Minibinder mutations against an archaeal dihydroneopterin aldolase

Target, dihydroneopterin aldolase: MQESICLADLGMLSLKRRVLMTENSILVDILSKRFDGVTSLFLKNWKIDIDIGILPHEQGVLQPVLFDIEVHISGSSSPERDEIDAVVDYDYLRTLVNQTLNSRRFNLLESLASEILEGCLHPPEVIGACVSVSKLAVLDGEGEIGCSFSRIK

Starting binder: MRRFTIEGENARVTVEAYYDEEGDKYVVNAVFEDDDGSASRSFEVVNVEEDAETIADALERLYRALAAAE

Predicted complex (target, then binder):
Amino acid sequence: MQESICLADLGMLSLKRRVLMTENSILVDILSKRFDGVTSLFLKNWKIDIDIGILPHEQGVLQPVLFDIEVHISGSSSPERDEIDAVVDYDYLRTLVNQTLNSRRFNLLESLASEILEGCLHPPEVIGACVSVSKLAVLDGEGEIGCSFSRIK
Amino acid sequence: MRRFTIEGENARVTVEAYYDEEGDKYVVNAVFEDDDGSASRSFEVVNVEEDAETIADALERLYRALAAAE
Repeated sequence: MQESICLADLGMLSLKRRVLMTENSILVDILSKRFDGVTSLFLKNWKIDIDIGILPHEQGVLQPVLFDIEVHISGSSSPERDEIDAVVDYDYLRTLVNQTLNSRRFNLLESLASEILEGCLHPPEVIGACVSVSKLAVLDGEGEIGCSFSRIK
Repeated sequence: MRRFTIEGENARVTVEAYYDEEGDKYVVNAVFEDDDGSASRSFEVVNVEEDAETIADALERLYRALAAAE
């Protein structure tokens, strides 16, 4: 029998995608006033089993973590060029996450998200980004607990 | 510094907006808390202070609407 989830508690957490979408639209609105042409790329709902956490039972044990990444790029809006002509694309974002995870073990979701955010923002054409990282093996497997970091230049 | 708390039925969110001198950036932090734990969202603005105020205002509207829907 599935336990009923309180809307307010998990609504904030379970509304993650809608909240992230609204938060990202706030960022795009701001950036669009300052830059000509803003393109957004995203990887959503990317689940990876990773070894993370400070609690003893988490050490050396893979747990499902959900990644949501969105980047905002200026000046890459020519439809006449169906070419890969920028450093930042979907392969860049996927590689960045994998490289970050392979670089070391993280204790905190915040540290992992922050390092991924720095990588997202490294290319000069990326004028904003949002990285959200959540543990899924929580709340009887029906929700998530996590953090998100956003930055605009 | 700006700080406000929005109380929902089963959770609350505290938003702070401040200047981080070490990082040389404006920060808007939102910390959500309930009986089971907490989660956070952080927005950093490097160059334009007014953008941090815009974010904080928009977050207040968003989070108050979410709390009112409870």

All structures and binding effects described here were computed, not measured.

S40D changed a serine in the binder's fourth strand that only grazed target Cys147 and Ser148. The predicted verdict was reduced binding. Asp40 met target Lys16 and hydrogen-bonded to the Gly146 backbone, but binder Val45 and Val46 lost contacts farther along, which may have outweighed the gain. The starting design remained the template.

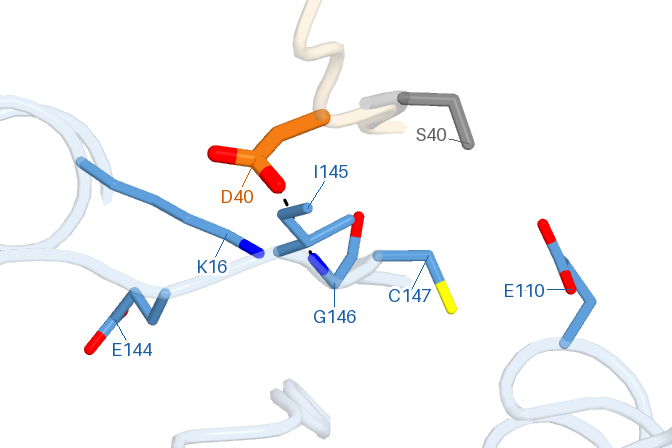
S40D near target Lys16 and Gly146, with the old side chain gray, the new one orange and target residues blue. The close-ups each come from a single predicted structure, whose polar contacts are dashed; the discussion ignores those that don't recur across predictions.

Next came L62V, at a binder helix position resting against target Thr22. Relative to the template, predicted affinity was lowered. Valine still reached Thr22, but the pose shifted and binder Arg41 lost its salt bridge to target Glu23. The shorter, branched side chain may have seated the helix less well.

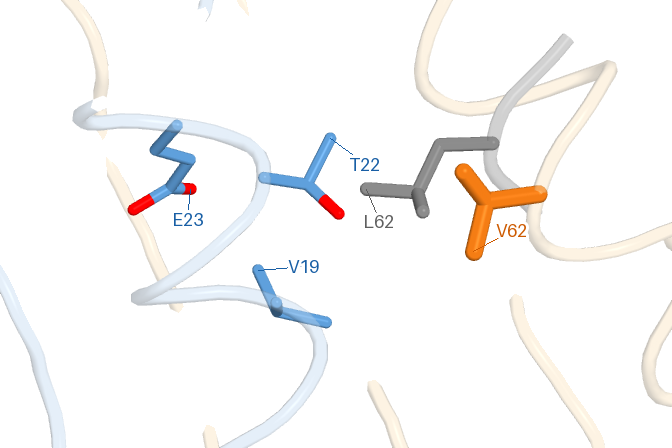
L62V beside target Val19, Thr22 and Glu23.

V46E altered a binder loop residue that lay against target Arg151 and Lys153 and made a backbone hydrogen bond with Ile152. Modelled binding rose. Glu46 kept those contacts and added a salt bridge to Arg151, so an acid probably suited this basic patch. This mutant became the template.

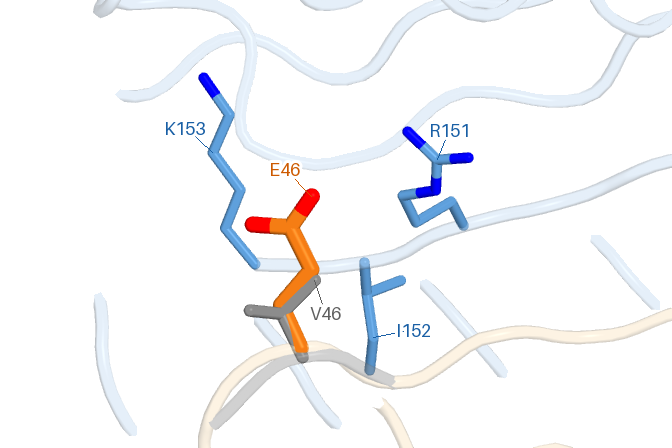
V46E with target Arg151, Ile152 and Lys153.

R41Y replaced a fourth-strand arginine that touched target Ser148 and formed a salt bridge with Glu23. The computed verdict was greatly reduced binding. Tyr41 met target Val19, Leu20 and Ser148, but the pose moved and binder Asn47, Val48 and Asp51 lost contacts. In this template, the ring apparently did not repay the lost salt bridge and the displacement.

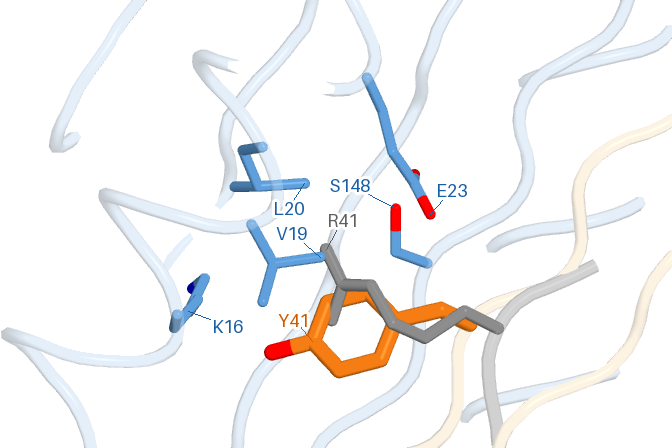
R41Y among target Val19, Leu20, Glu23 and Ser148.

R41M+E46N changed the binder residues that formed salt bridges with target Glu23 and Arg151, respectively. Predicted affinity fell far below the template's. Met41 lay against target Val19 and Glu23, Asn46 only brushed Ile152 and Lys153, and the pose shifted. Losing both charge pairs was a plausible cause, though their shares could not be separated.

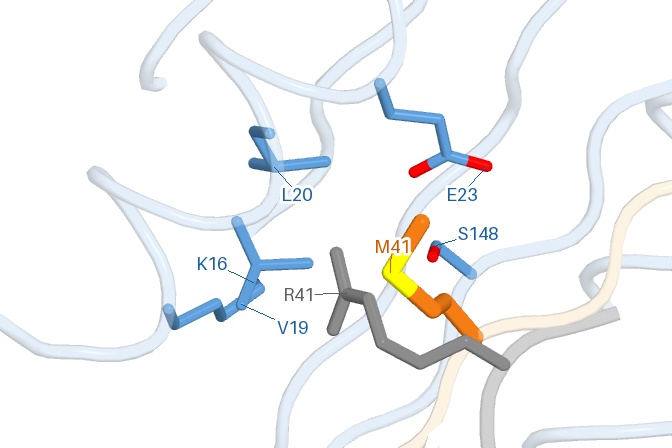
R41M near target Val19 and Glu23.

In A11S+D36K+I55L, binder loop residue Ala11 had touched target Leu7, loop residue Asp36 had no steady partner, and helix residue Ile55 had rested on Leu27 and Ile30. Binding was predicted to rise. The pose shifted, with Ser11 grazing target Leu7, Lys36 grazing Leu139, and Leu55 keeping both hydrophobic partners. These contacts did not explain the gain, and no single mutation could be credited. All three entered the template.

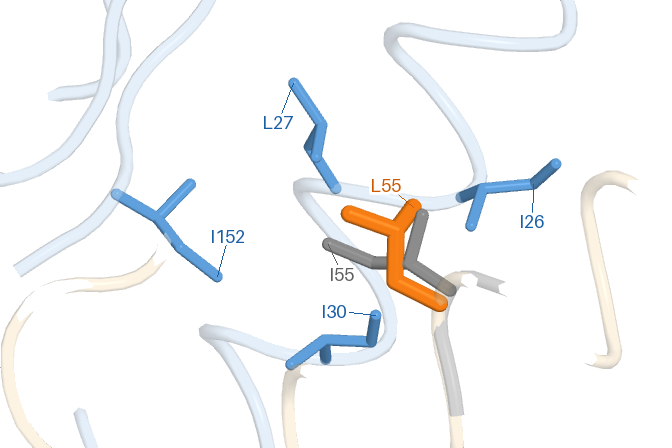
I55L beside target Leu27 and Ile30.

E44F changed a fourth-strand glutamate that made backbone hydrogen bonds with target Ser150 and Ile152 and a salt bridge with Arg151. The predicted verdict was essentially unchanged binding. In a shifted pose, Phe44 kept the backbone bonds and lay against target Phe149 and Arg151, perhaps offsetting the lost salt bridge. The template kept Glu44.

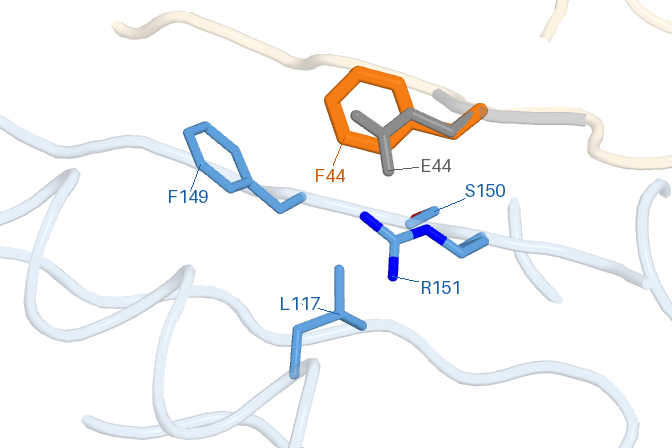
E44F with target Phe149, Ser150 and Arg151.

E46W+D51R+E70S replaced binder Glu46, paired with target Arg151; helix residue Asp51, which touched Ile30 and paired with Arg34; and terminal Glu70, which had no steady partner. Computed affinity was sharply lowered. Trp46 still touched Arg151 and Ser70 stayed free. Arg51 hydrogen-bonded to the target Lys153 backbone but sat close to Arg34. Trading salt bridges for like-charge repulsion probably contributed.

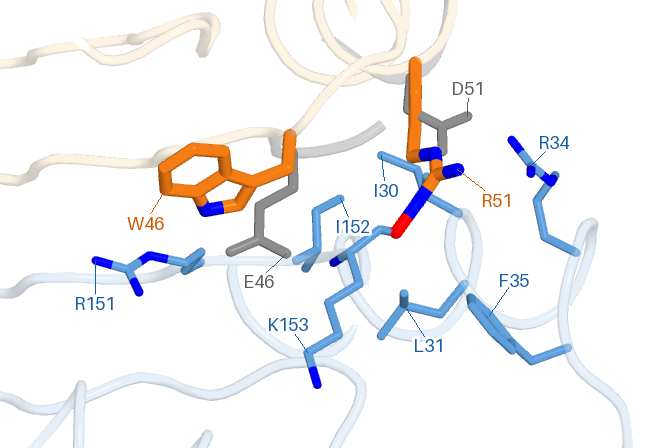
E46W and D51R near target Arg34, Arg151 and Lys153.

S38I+R41Y altered the binder's fourth strand, where Ser38 had skimmed target Ile145 and Arg41 had paired with Glu23. Modelled binding rose. Ile38 made backbone hydrogen bonds with target Glu144 and Gly146, extending the strand pairing. Tyr41 lay against Val19, Leu20 and Glu23 and hydrogen-bonded to the Lys16 backbone. Binder Phe32 also gained target Leu15, Ala39 met Lys16, and Asp34 formed a salt bridge with Lys16.

R41Y alone had fared badly in an earlier template, so its value seemed to depend on context. Isoleucine favors strands and may have steadied this end, but S38I was never tested alone and the template had also changed. Both mutations were carried forward.

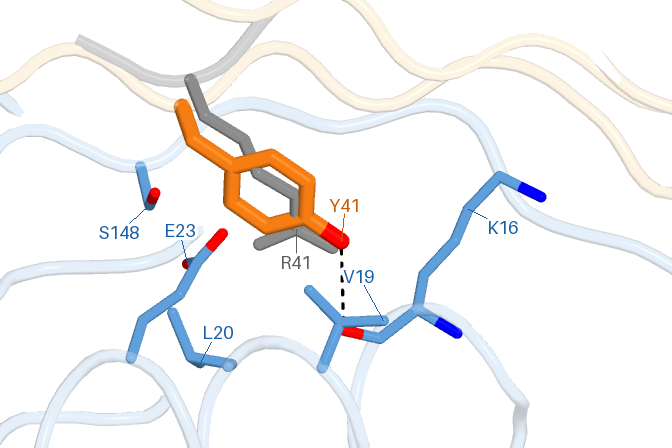
R41Y among target Lys16, Val19, Leu20 and Glu23.

S42Q changed a binder strand residue that touched target Phe149 and made backbone hydrogen bonds with Ser148 and Ser150. The computed verdict was reduced binding. Gln42 kept these contacts, but binder Phe32, Asp34 and Lys36 lost their links to target Leu15, Lys16 and Glu144. The longer side chain may have disturbed the fit, though its own contacts did not show how.

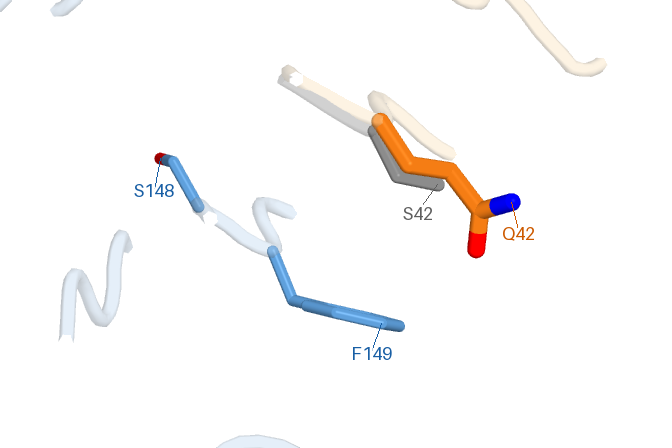
S42Q beside target Ser148 and Phe149.

E44Y returned to the binder glutamate that paired with target Arg151 and the backbone of Ser150 and Ile152. Predicted affinity was lowered relative to the template. Tyr44 kept the backbone bonds and touched Arg151, but lacked both the salt bridge and the Phe149 contact that phenylalanine had made. Binder contacts with target Lys16 also fell away. Probably nothing compensated for the missing charge.

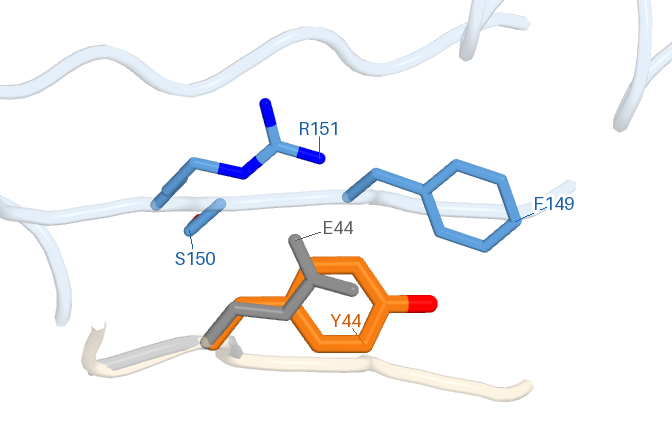
E44Y with target Phe149, Ser150 and Arg151.

E46D+L62E shortened the binder acid facing target Arg151 and Lys153 and put a charge at the helix position touching Thr22. Modelled binding dropped steeply. Asp46 still paired with Arg151, but the salt bridges from binder Glu44 and Asp34 disappeared. Glu62 lay against target Thr22 and Ile26, a largely nonpolar setting likely to disfavor a charge. Either mutation could have been responsible.

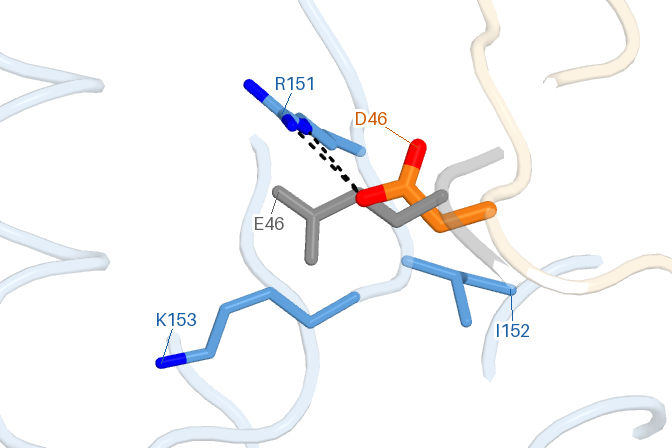
E46D near target Arg151, Ile152 and Lys153.

E44N+L66G replaced binder Glu44, paired with target Arg151, and helix residue Leu66, which lightly touched Leu15 and Val19. The predicted verdict was greatly reduced binding. No reliable pose emerged, so new contacts could not be read. Asparagine removed a charge and glycine tends to destabilize helices, and either may have mattered.

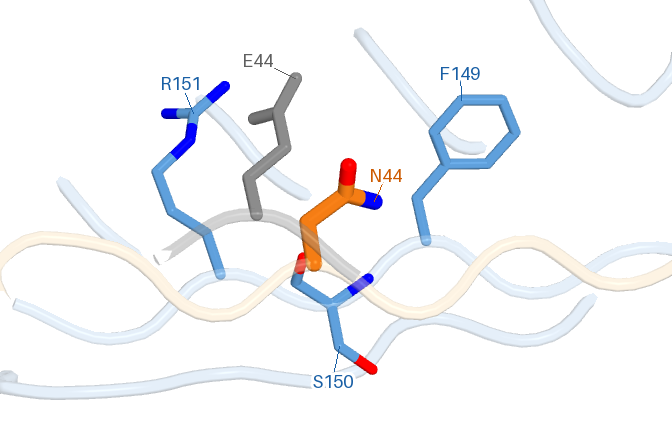
E44N laid onto the template's pose, near target Phe149, Ser150 and Arg151.

In G37Q+E46Y, binder strand residue Gly37 had grazed target Lys16, Leu139 and Glu144, while Glu46 had touched Lys153 and paired with Arg151. Computed affinity was lowered. Gln37 made only glancing contacts. Tyr46 kept the Ile152 backbone bond and touched Arg151, but lost the salt bridge and Lys153. This was consistent with a preference for an acid there, although binder Asp34 and Tyr41 also lost their bonds to target Lys16.

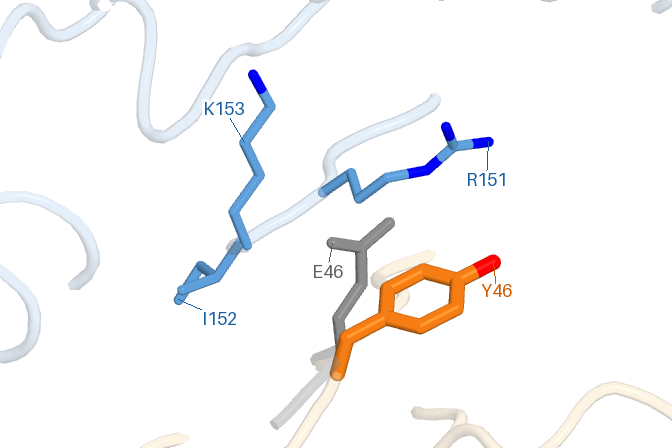
E46Y with target Arg151, Ile152 and Lys153.

S40A+D51N+L62V changed binder Ser40, now backbone-bonded to target Gly146 and Ser148; Asp51, which touched Ile30 and paired with Arg34; and Leu62, which rested on Thr22. Binding was predicted to drop sharply, and the complex could not be modelled with confidence. L62V had already been unfavorable alone, and neutralizing Asp51 may have added to the cost.

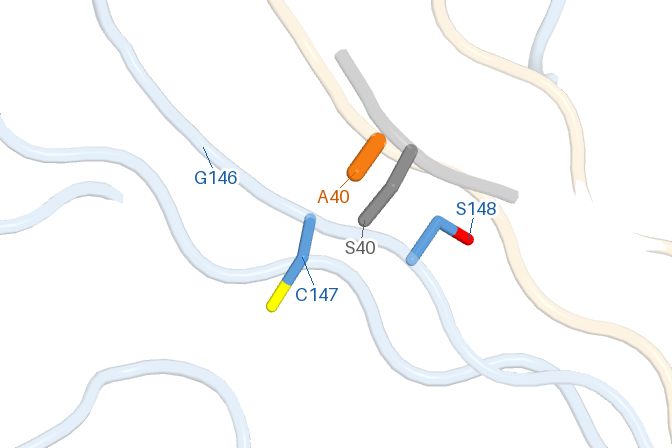
S40A near target Gly146, Cys147 and Ser148.

K36L+E44D+L59I altered binder loop residue Lys36, backbone-bonded to target Glu144; Glu44, paired with Arg151; and helix residue Leu59, which lay against Glu23. The computed verdict was greatly reduced binding. Leu36 and Asp44 kept their backbone bonds, but Asp44 made no salt bridge, perhaps because it was too short. Ile59 had no steady contact, and binder Leu55 lost target Leu27. The cost could not be assigned to one mutation.

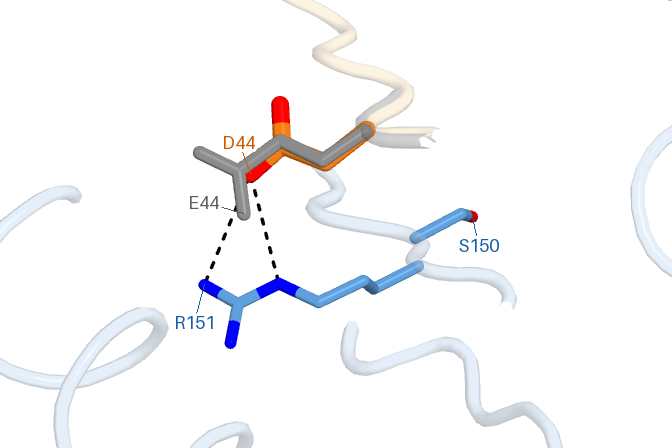
E44D beside target Ser150 and Arg151.

The best design overall was the template completed by S38I+R41Y, carrying A11S+D36K+S38I+R41Y+V46E+I55L. Its interface was modelled with confidence, and its predicted binding was far better than that of the starting design.

Final binder: MRRFTIEGENSRVTVEAYYDEEGDKYVVNAVFEDDKGIASYSFEVENVEEDAETLADALERLYRALAAAE

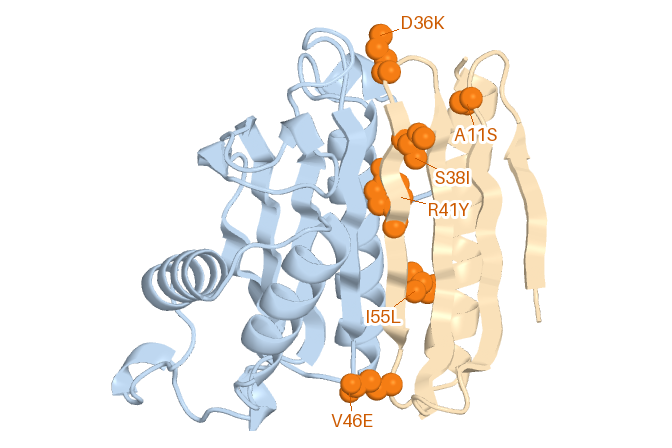
The whole final complex, with the target pale blue, the binder pale orange and side chains that differ from the start as orange spheres.

The predictions favored a binder that paired its backbone along the target strand from Glu144 to Ile152, through binder positions 36, 38, 40, 42, 44 and 46. Serine fared better than aspartate at 40 and glutamine at 42. Acids suited the target's basic residues: Glu44 and Glu46 at Arg151, Asp51 at Arg34 and Asp34 at Lys16. The clearest evidence was for Glu46, whose gain was isolated, while phenylalanine was tolerated at 44 in an earlier template.

Against the target helix, the favored design placed hydrophobic side chains: Phe32 on Leu15 and Val19, Phe43 on Leu27, Leu55 on Leu27 and Ile30, and Leu62 on Thr22, with Tyr63 hydrogen-bonding to Glu23. Tyr41 suited target Val19 and Leu20 only in the later template, alongside Ile38. The predictions argued against valine at 62 and tyrosine at 44. Less certainly, since these came only in combinations, they also argued against removing or shortening the acids at 44 and 46, neutralizing or reversing the charge at 51, and putting a charge at 62 or glycine at 66.